User: The target is an NADPH-dependent FMN reductase from Cyanophyceae: MSNIVLISGSPTPKSRSTAVLTYVGDQLQAQGHTLASVSVQDLPPEDLVYGNFQSPALQQIQAKVAAAQGVVIATPVYKATYTGILKALLDLLDQNAFVDKTVMSIATGGTIAHLLAIDYGLKPLLTVMGSTHQLKGIFLLSSQINFGESGALTLDAEVKSGSKMALRPNACKALSRVRPDYQIEPE

The starting design is a 69-residue minibinder: MNQNDDDSIRRVLDIIDDPAYTDKEKQEGVDALFMVARRMDDPADAADFLRRAMEARPQLAAMIRRRLQ

Predicted structure:
Amino acid sequence: MSNIVLISGSPTPKSRSTAVLTYVGDQLQAQGHTLASVSVQDLPPEDLVYGNFQSPALQQIQAKVAAAQGVVIATPVYKATYTGILKALLDLLDQNAFVDKTVMSIATGGTIAHLLAIDYGLKPLLTVMGSTHQLKGIFLLSSQINFGESGALTLDAEVKSGSKMALRPNACKALSRVRPDYQIEPE
Amino acid sequence: MNQNDDDSIRRVLDIIDDPAYTDKEKQEGVDALFMVARRMDDPADAADFLRRAMEARPQLAAMIRRRLQ
Repeated sequence: MSNIVLISGSPTPKSRSTAVLTYVGDQLQAQGHTLASVSVQDLPPEDLVYGNFQSPALQQIQAKVAAAQGVVIATPVYKATYTGILKALLDLLDQNAFVDKTVMSIATGGTIAHLLAIDYGLKPLLTVMGSTHQLKGIFLLSSQINFGESGALTLDAEVKSGSKMALRPNACKALSRVRPDYQIEPE
Repeated sequence: MNQNDDDSIRRVLDIIDDPAYTDKEKQEGVDALFMVARRMDDPADAADFLRRAMEARPQLAAMIRRRLQ
């Protein structure tokens, strides 16, 4: 059982990447993890745009990140990479925000041509912010993520059946392995 | 070449090997490799990256060669 923070990098309220993030969170919670949620939408736009390190909303975000052993970050792909608004949020966090944390990244996009946006965009940034344990991560096509008439998330059967693009139980277990260094044997 | 390069080639192979993806989507996987190669500062590194992808699978090699024409 671990504290896991979910970070949504989407600027829009109804977002496929945020819906996938919520789905992953539900599975982690069902396995007994404690969740906290963070969104780029939690900050006033002015605080993001002008870099307000004194924002009360930022202080709440920093507390959630500091308490977590696991991080799941989800973003749509804009211009072949993560969103600019996600970068603006991450710029406000501490330089070492992801030290001693296991991080999993989720990206959603309209084309497989952006399949590698996680590996060559987001993962290098997370490494600079101190993450040394990054899971493979997941890229999903927007066509694999559907909303029913009620707005309920529907994933393609191949995604749900544990295809390589699907959420795997082992990702949930790997997120729980990160402990304070003095208490955990190296894997 | 680094661990992300090897992982990236494996991601593309996973797409190519999955019958749920269309031929167009599999070709988009090849396009993703070229987007990575295009961002490499040294052309020799880009050539090596694509050569390693070609060595990983005959089908991928054929798709890369066709893209280079």

How does it sit on the target?

Advisor: Its first two helices cover a hydrophobic patch formed by the target's Ile112, Ala113, Leu115, Leu116 and Tyr120. Binder Arg11 forms a salt bridge with target Asp119, and binder Glu28 hydrogen-bonds to target Thr111. All structures and binding outcomes here are computed, not measured.

User: What do R11K, I15P and E28G do together?

Advisor: Arg11 also reaches the target backbone at Lys136 and Gly137, while Ile15 and Glu28 touch target Ile112. The mutant is predicted to bind far more weakly, with no reliable pose. Proline and glycine may destabilize the helices, and lysine cannot reproduce arginine's spread of hydrogen bonds.

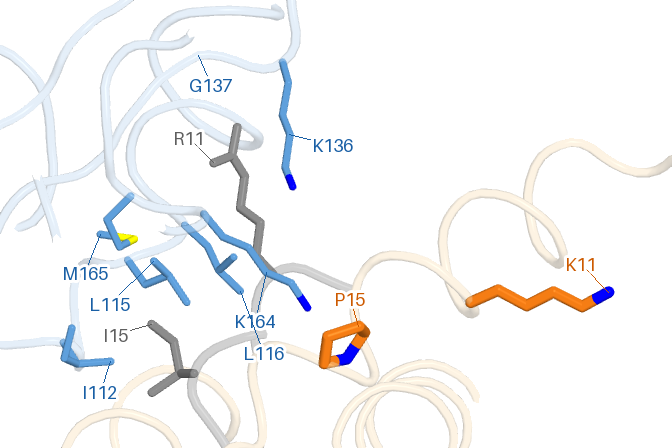
R11K and I15P overlaid on the parent's pose, with old side chains gray, new ones orange, and target residues, including Ile112 and Lys136, blue. Only one of the repeated predictions is pictured each time, with dashes for its possible hydrogen bonds; the text follows the consensus of the predictions, so the two can differ.

User: And Y21F, M35L and V36D?

Advisor: Tyr21 hydrogen-bonds to target Gln144, Met35 lies against target Ala113 and His114, and Val36 meets target Leu116 and Tyr120. Predicted affinity is much lower, and the binder's placement is uncertain. Putting charged Asp36 against a hydrophobic surface is a plausible cause, though losing the tyrosine hydroxyl could contribute.

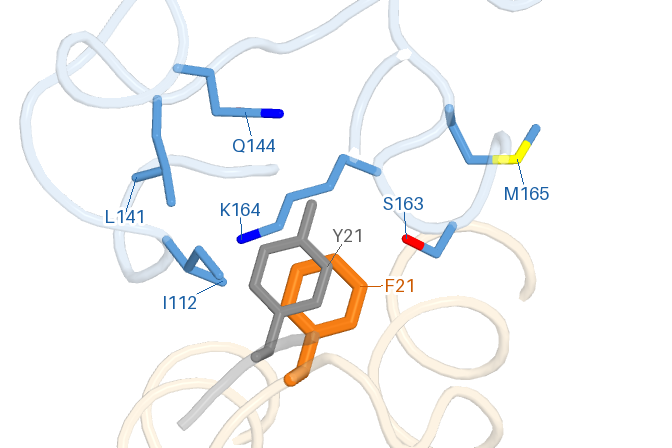
Y21F beside target Ile112, Leu141 and Gln144.

User: What about D14S, A20Y, E25D and E28N?

Advisor: Asp14 pairs with target Lys136, Ala20 touches target Glu158, and both glutamates rest on target Ile112. This mutant comes out far behind in the prediction, without a dependable pose. Serine cannot keep the salt bridge, tyrosine may crowd the loop, and the shorter Asp25 and Asn28 may not reach the target.

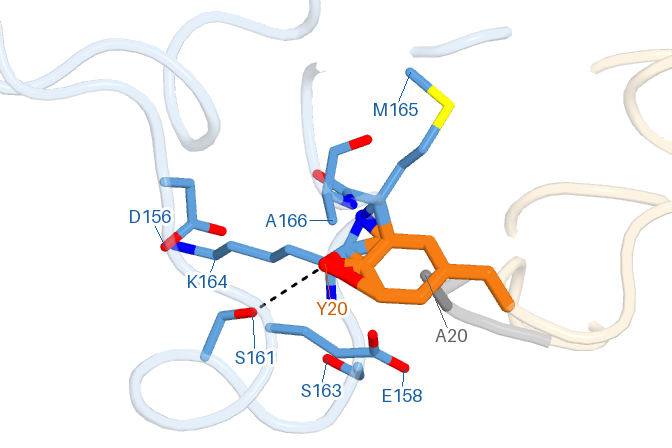
A20Y near target Glu158, Ser163 and Lys164.

User: How about V12I, E28K, G29Y and L33I?

Advisor: Val12, Gly29 and Leu33 graze the target's Leu115, Ile112 and Leu116, respectively, and Glu28 bonds to target Thr111 and the Ile112 backbone. Binding is predicted to be much weaker, and no clear arrangement emerges. Lysine cannot accept hydrogen bonds as glutamate does, and there may be no room for tyrosine at 29.

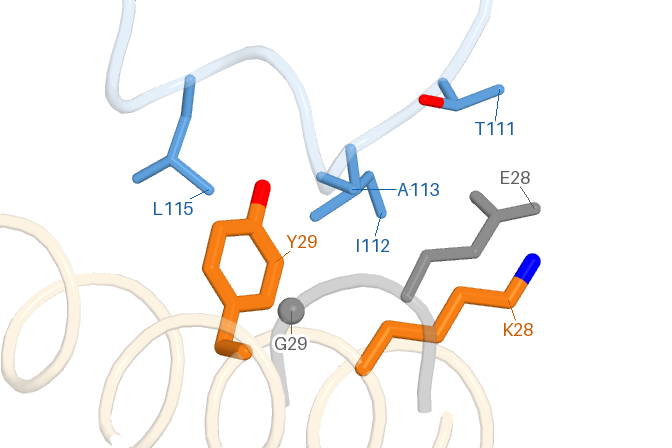
E28K and G29Y with target Thr111, Ile112 and Ala113.

User: What does I15V do alone?

Advisor: Ile15 sits against target Ile112. With valine, predicted affinity is higher, and this mutant becomes the parent. Val15 touches both Ile112 and Leu115 on the target, and binder Val12 settles against target Leu115 and Leu116, although binder Ser8 loses its hydrogen bond to target Asp119. The smaller side chain probably lets the first helix fit the patch more closely.

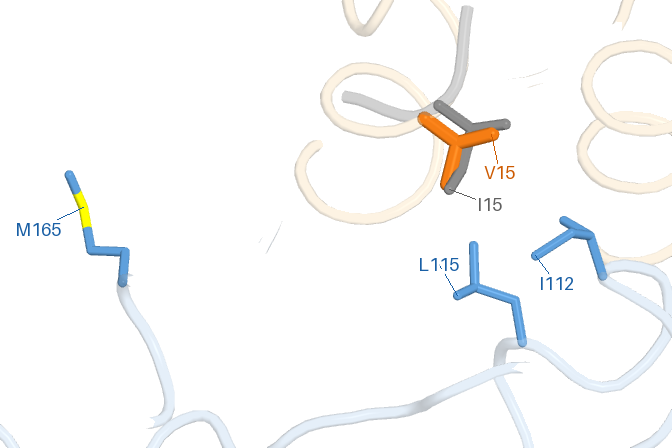
I15V with target Ile112, Leu115 and Met165.

User: On that parent, what about D5P, D18E and E25Q?

Advisor: Asp5 hydrogen-bonds to target Tyr120, Asp18 brushes target Gly162 and Ser163, and Glu25 contacts target Ile112 and Leu141. The prediction puts this mutant far behind. Gln25 keeps its partners, but Pro5 only skims target Tyr120 and Glu18 target Glu158. Binder Asn4 and Ser8 lose contacts with target Asp119 and Tyr120, though binder Asn2 gains a bond to target Thr127. Proline may be distorting the start of the first helix.

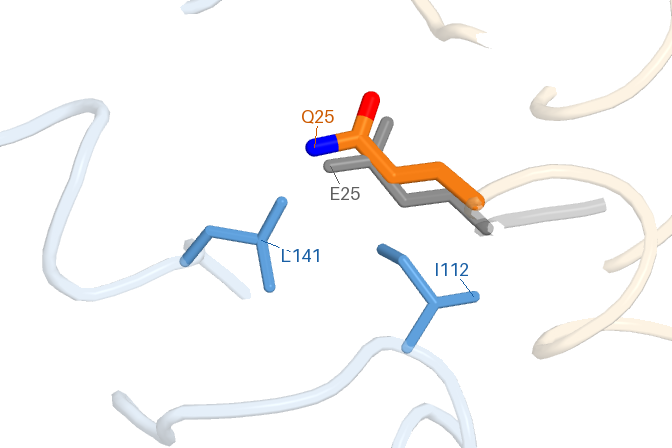
E25Q beside target Ile112 and Leu141.

User: And D5M by itself?

Advisor: This also replaces the aspartate bonded to target Tyr120. Predicted affinity is about the same, so the parent stays. Met5 makes no lasting target contact, which suggests that the hydrogen bond is dispensable.

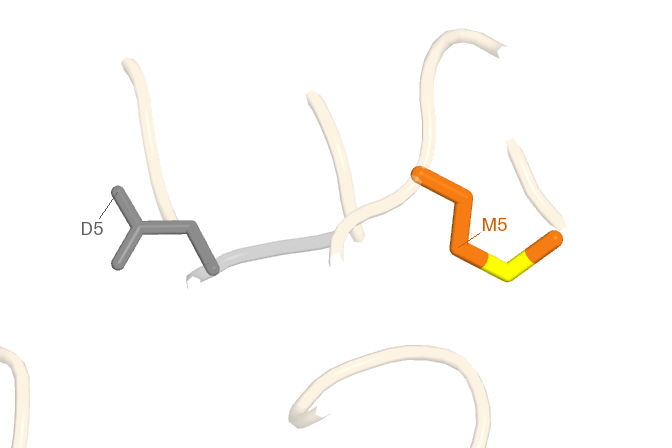
D5M with the parent overlaid on the mutant's pose and no target residue close enough to draw.

User: What happens with D48L?

Advisor: Asp48, in the third helix, has no stable contact with the target. The mutant comes out level in the prediction and is not kept. Leucine finds no partner either, so this position probably matters little to the interface.

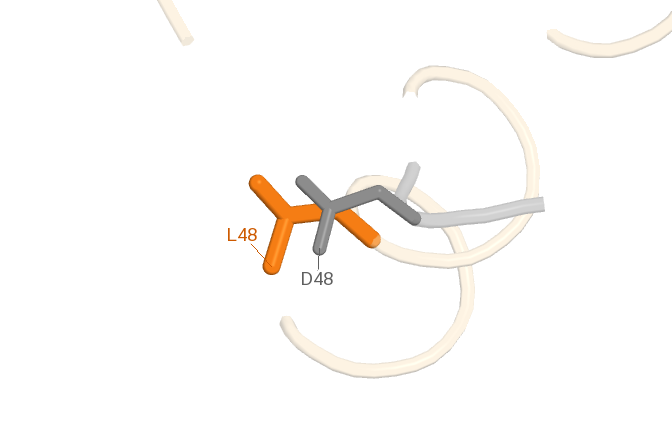
D48L, with no target residue in drawing range.

User: What about D5M combined with R10E and A20G?

Advisor: Asp5 bonds to target Tyr120, Arg10 has no regular target partner, and Ala20 touches target Glu158. This mutant is predicted to bind more tightly and becomes the parent. Glu10 forms a salt bridge with target Lys136, and binder Asp7 gains one with target Lys123, despite nearing the like-charged target Asp119. Met5 and Gly20 make only glancing contact. Better charge matching is a likely explanation, but R10E is not tested alone.

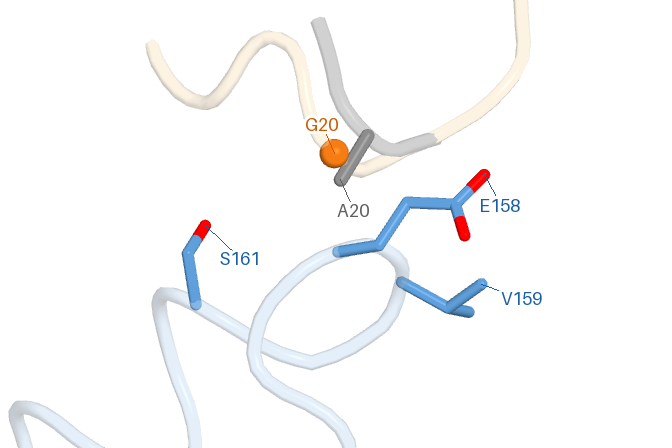
A20G near target Glu158, Val159 and Ser161.

User: How do I9V, E25Q, V36A and F49L fare?

Advisor: Ile9 has no persistent target contact, Glu25 touches target Ile112 and Leu141, Val36 meets target Leu116 and Tyr120, and Phe49 grazes that tyrosine. The mutant comes out ahead in the prediction, and all four changes carry forward. Gln25 keeps target Ile112, Ala36 keeps target Tyr120, and Leu49 still brushes it. Binder Ser8 now hydrogen-bonds to target Asp119 and Tyr120. Smaller side chains around the tyrosine may allow a closer fit, though no single change can take the credit.

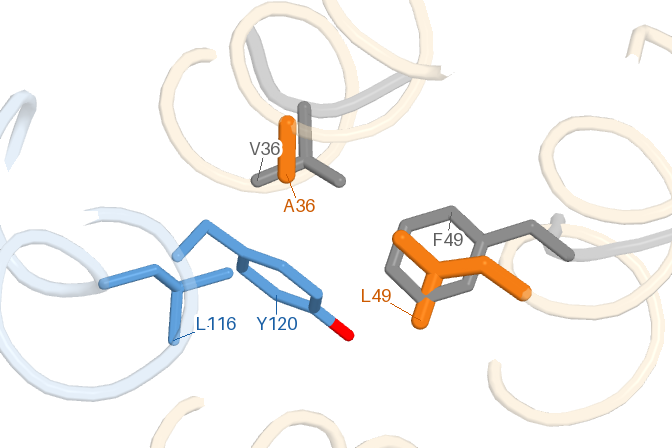
V36A and F49L with target Leu116 and Tyr120.

User: And D41P?

Advisor: Asp41 lies in a loop and does not consistently touch the target. Predicted affinity is essentially unchanged, and the parent stays. Pro41 makes no regular contact either, and a loop probably accommodates proline more readily than a helix does.

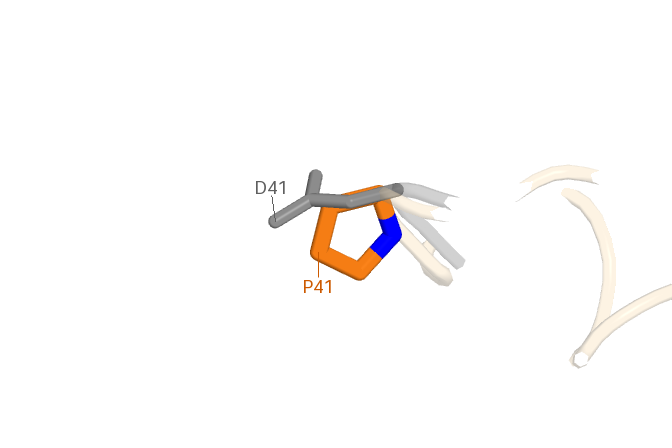
D41P, with no target residue near enough to show.

User: What about M5V, E10L, V12K and L49I?

Advisor: Met5 and Leu49 skim target Tyr120, Glu10 pairs with target Lys136, and Val12 nestles against target Leu115 and Leu116. Predicted affinity is far lower, with no trustworthy pose. Lys12 would push a charge into the hydrophobic patch while Leu10 gives up a salt bridge, and both could contribute.

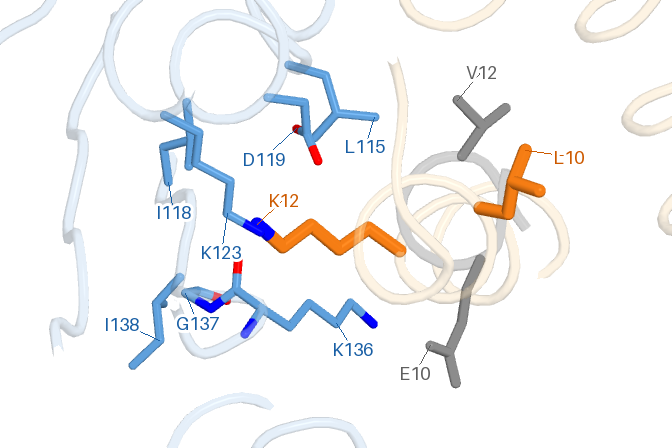
V12K and E10L overlaid on the parent's pose, near target Leu115, Asp119 and Lys136.

User: And Y21E, Q25E, E28V and L49N?

Advisor: Tyr21, Gln25 and Glu28 surround target Ile112, while Leu49 lightly touches target Tyr120. The mutant is predicted to bind much more weakly, and its position is unresolved. Losing the aromatic ring and Glu28's hydrogen bonds probably loosens the hold on that isoleucine, and polar Asn49 may disturb the binder's own packing.

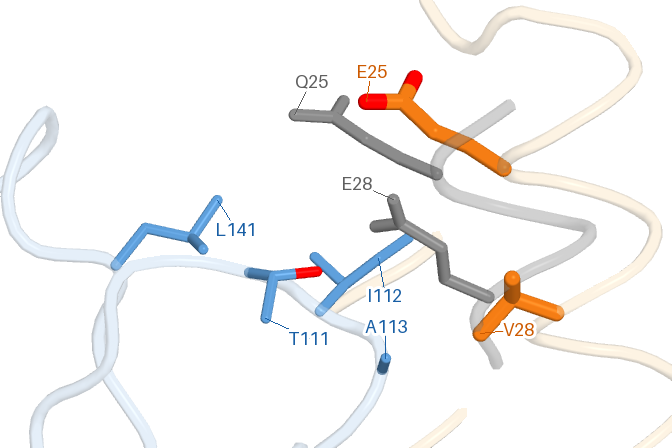
E28V and Q25E beside target Thr111, Ile112 and Leu141.

User: What do D7Q, M35Y and L49V do?

Advisor: Asp7 pairs with target Lys123 and touches target Lys136, Met35 rests on target His114, and Leu49 grazes target Tyr120. This mutant comes out behind in the prediction. Gln7 holds target Lys123 by a hydrogen bond, Tyr35 contacts target Ala80 instead of the histidine, and Val49 remains marginal. Trading a salt bridge for a neutral bond may explain the drop, as may the shifted contact at 35.

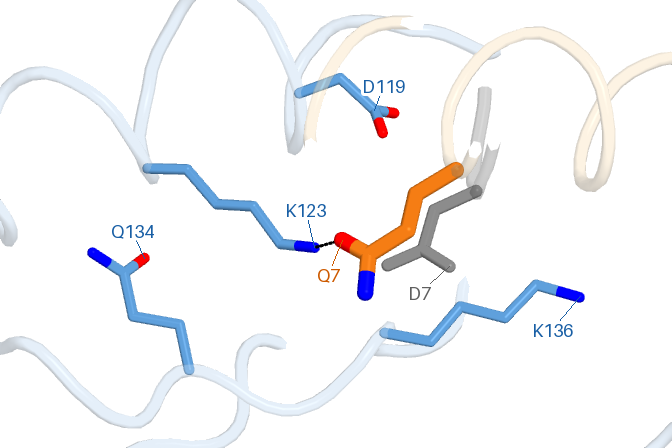
D7Q with target Asp119, Lys123 and Lys136.

User: How about L13V?

Advisor: Leu13 is in the first helix but has no sustained target contact. Predicted binding is about as tight as the parent's, and the change is not kept. Val13 also stays off the interface, and an added contact between binder Arg11 and target Asp119 apparently makes little difference.

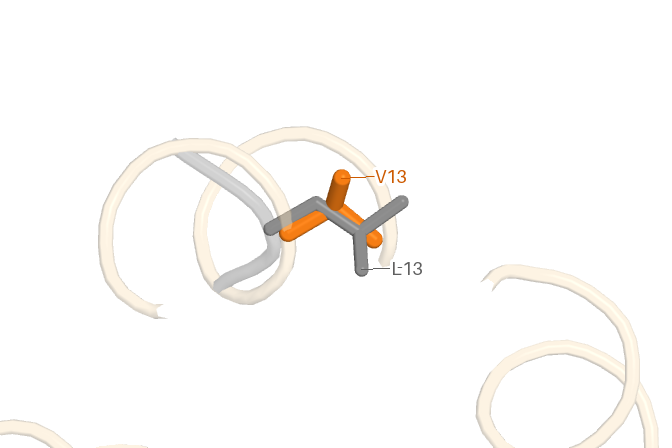
L13V, with no target residue close enough to appear.

User: What about M5D, R11E and V15N?

Advisor: Met5 brushes target Tyr120, Arg11 bridges to target Asp119, and Val15 lies against target Ile112 and Leu115. The mutant falls far behind in the prediction, with no convincing pose. Since aspartate and methionine at 5 fare alike in the earlier comparison, the likelier causes are Glu11 repelling target Asp119 and polar Asn15 facing hydrophobic side chains.

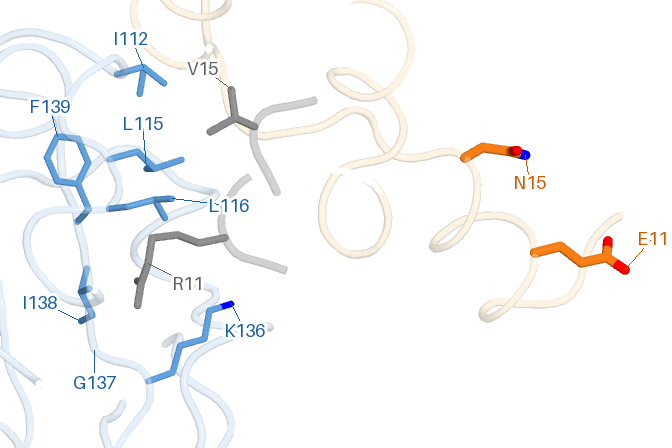
R11E and V15N overlaid on the parent's pose, with target Ile112, Leu115 and Lys136.

User: And E10T, V12P, Q25Y and L33S?

Advisor: Glu10 pairs with target Lys136, Val12 contacts target Leu115 and Leu116, Gln25 touches target Ile112, and Leu33 just reaches target Leu116. Predicted affinity is much lower, and the binder cannot be placed reliably. Pro12 probably disrupts the first helix where it crosses the patch, though the lost salt bridge and the other changes may add to the cost.

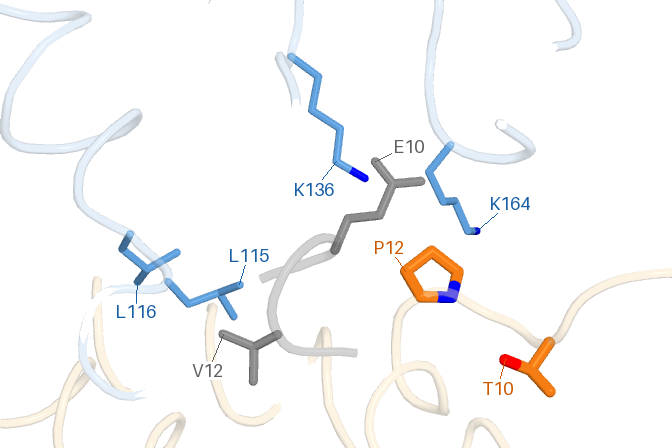
E10T and V12P overlaid on the parent's pose, near target Leu115, Leu116 and Lys136.

User: Which design is best overall?

Advisor: The parent carrying D5M, I9V, R10E, I15V, A20G, E25Q, V36A and F49L is predicted to bind far more tightly than the start, with a confidently modelled interface.

Its sequence is: MNQNMDDSVERVLDVIDDPGYTDKQKQEGVDALFMAARRMDDPADAADLLRRAMEARPQLAAMIRRRLQ

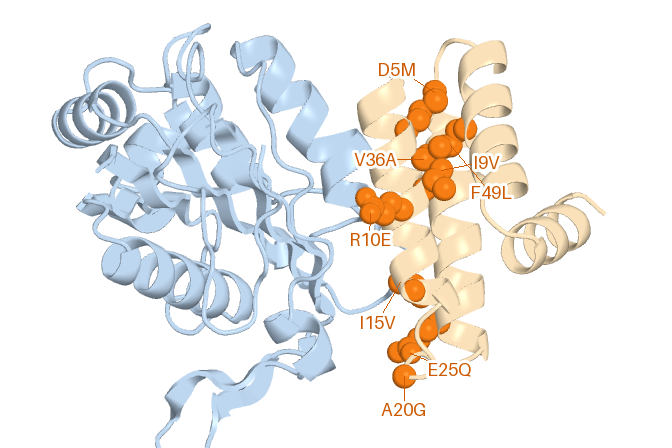
The final complex, with the target pale blue, the binder pale orange, and side chains that differ from the start as orange spheres.

User: What does this target want from a binder?

Advisor: The predictions favor compact nonpolar side chains over the target's Ile112, Leu115, Leu116 and Tyr120, supplied here by the binder's Val12, Val15, Ala32 and Ala36. Binder Tyr21 and Gln25 flank target Ile112, while binder Met35 and Met40 cover target His114 and Tyr120, respectively.

Around that patch, they favor matched charges and hydrogen bonds: binder Arg11 for target Asp119 and the nearby backbone, binder Asp7 for target Lys123, and binder Glu10 and Asp14 for target Lys136. Binder Ser8 offers a small hydroxyl to target Asp119 and Tyr120, and binder Glu28 engages target Thr111 and the Ile112 backbone.

They disfavor proline in the first helix, charged or polar groups at binder positions 12, 15 and 36, and replacing Arg11 or Glu28. Those cautions are inferred from mutants with several changes, whereas the predicted preference for valine over isoleucine at 15 rests on a single change.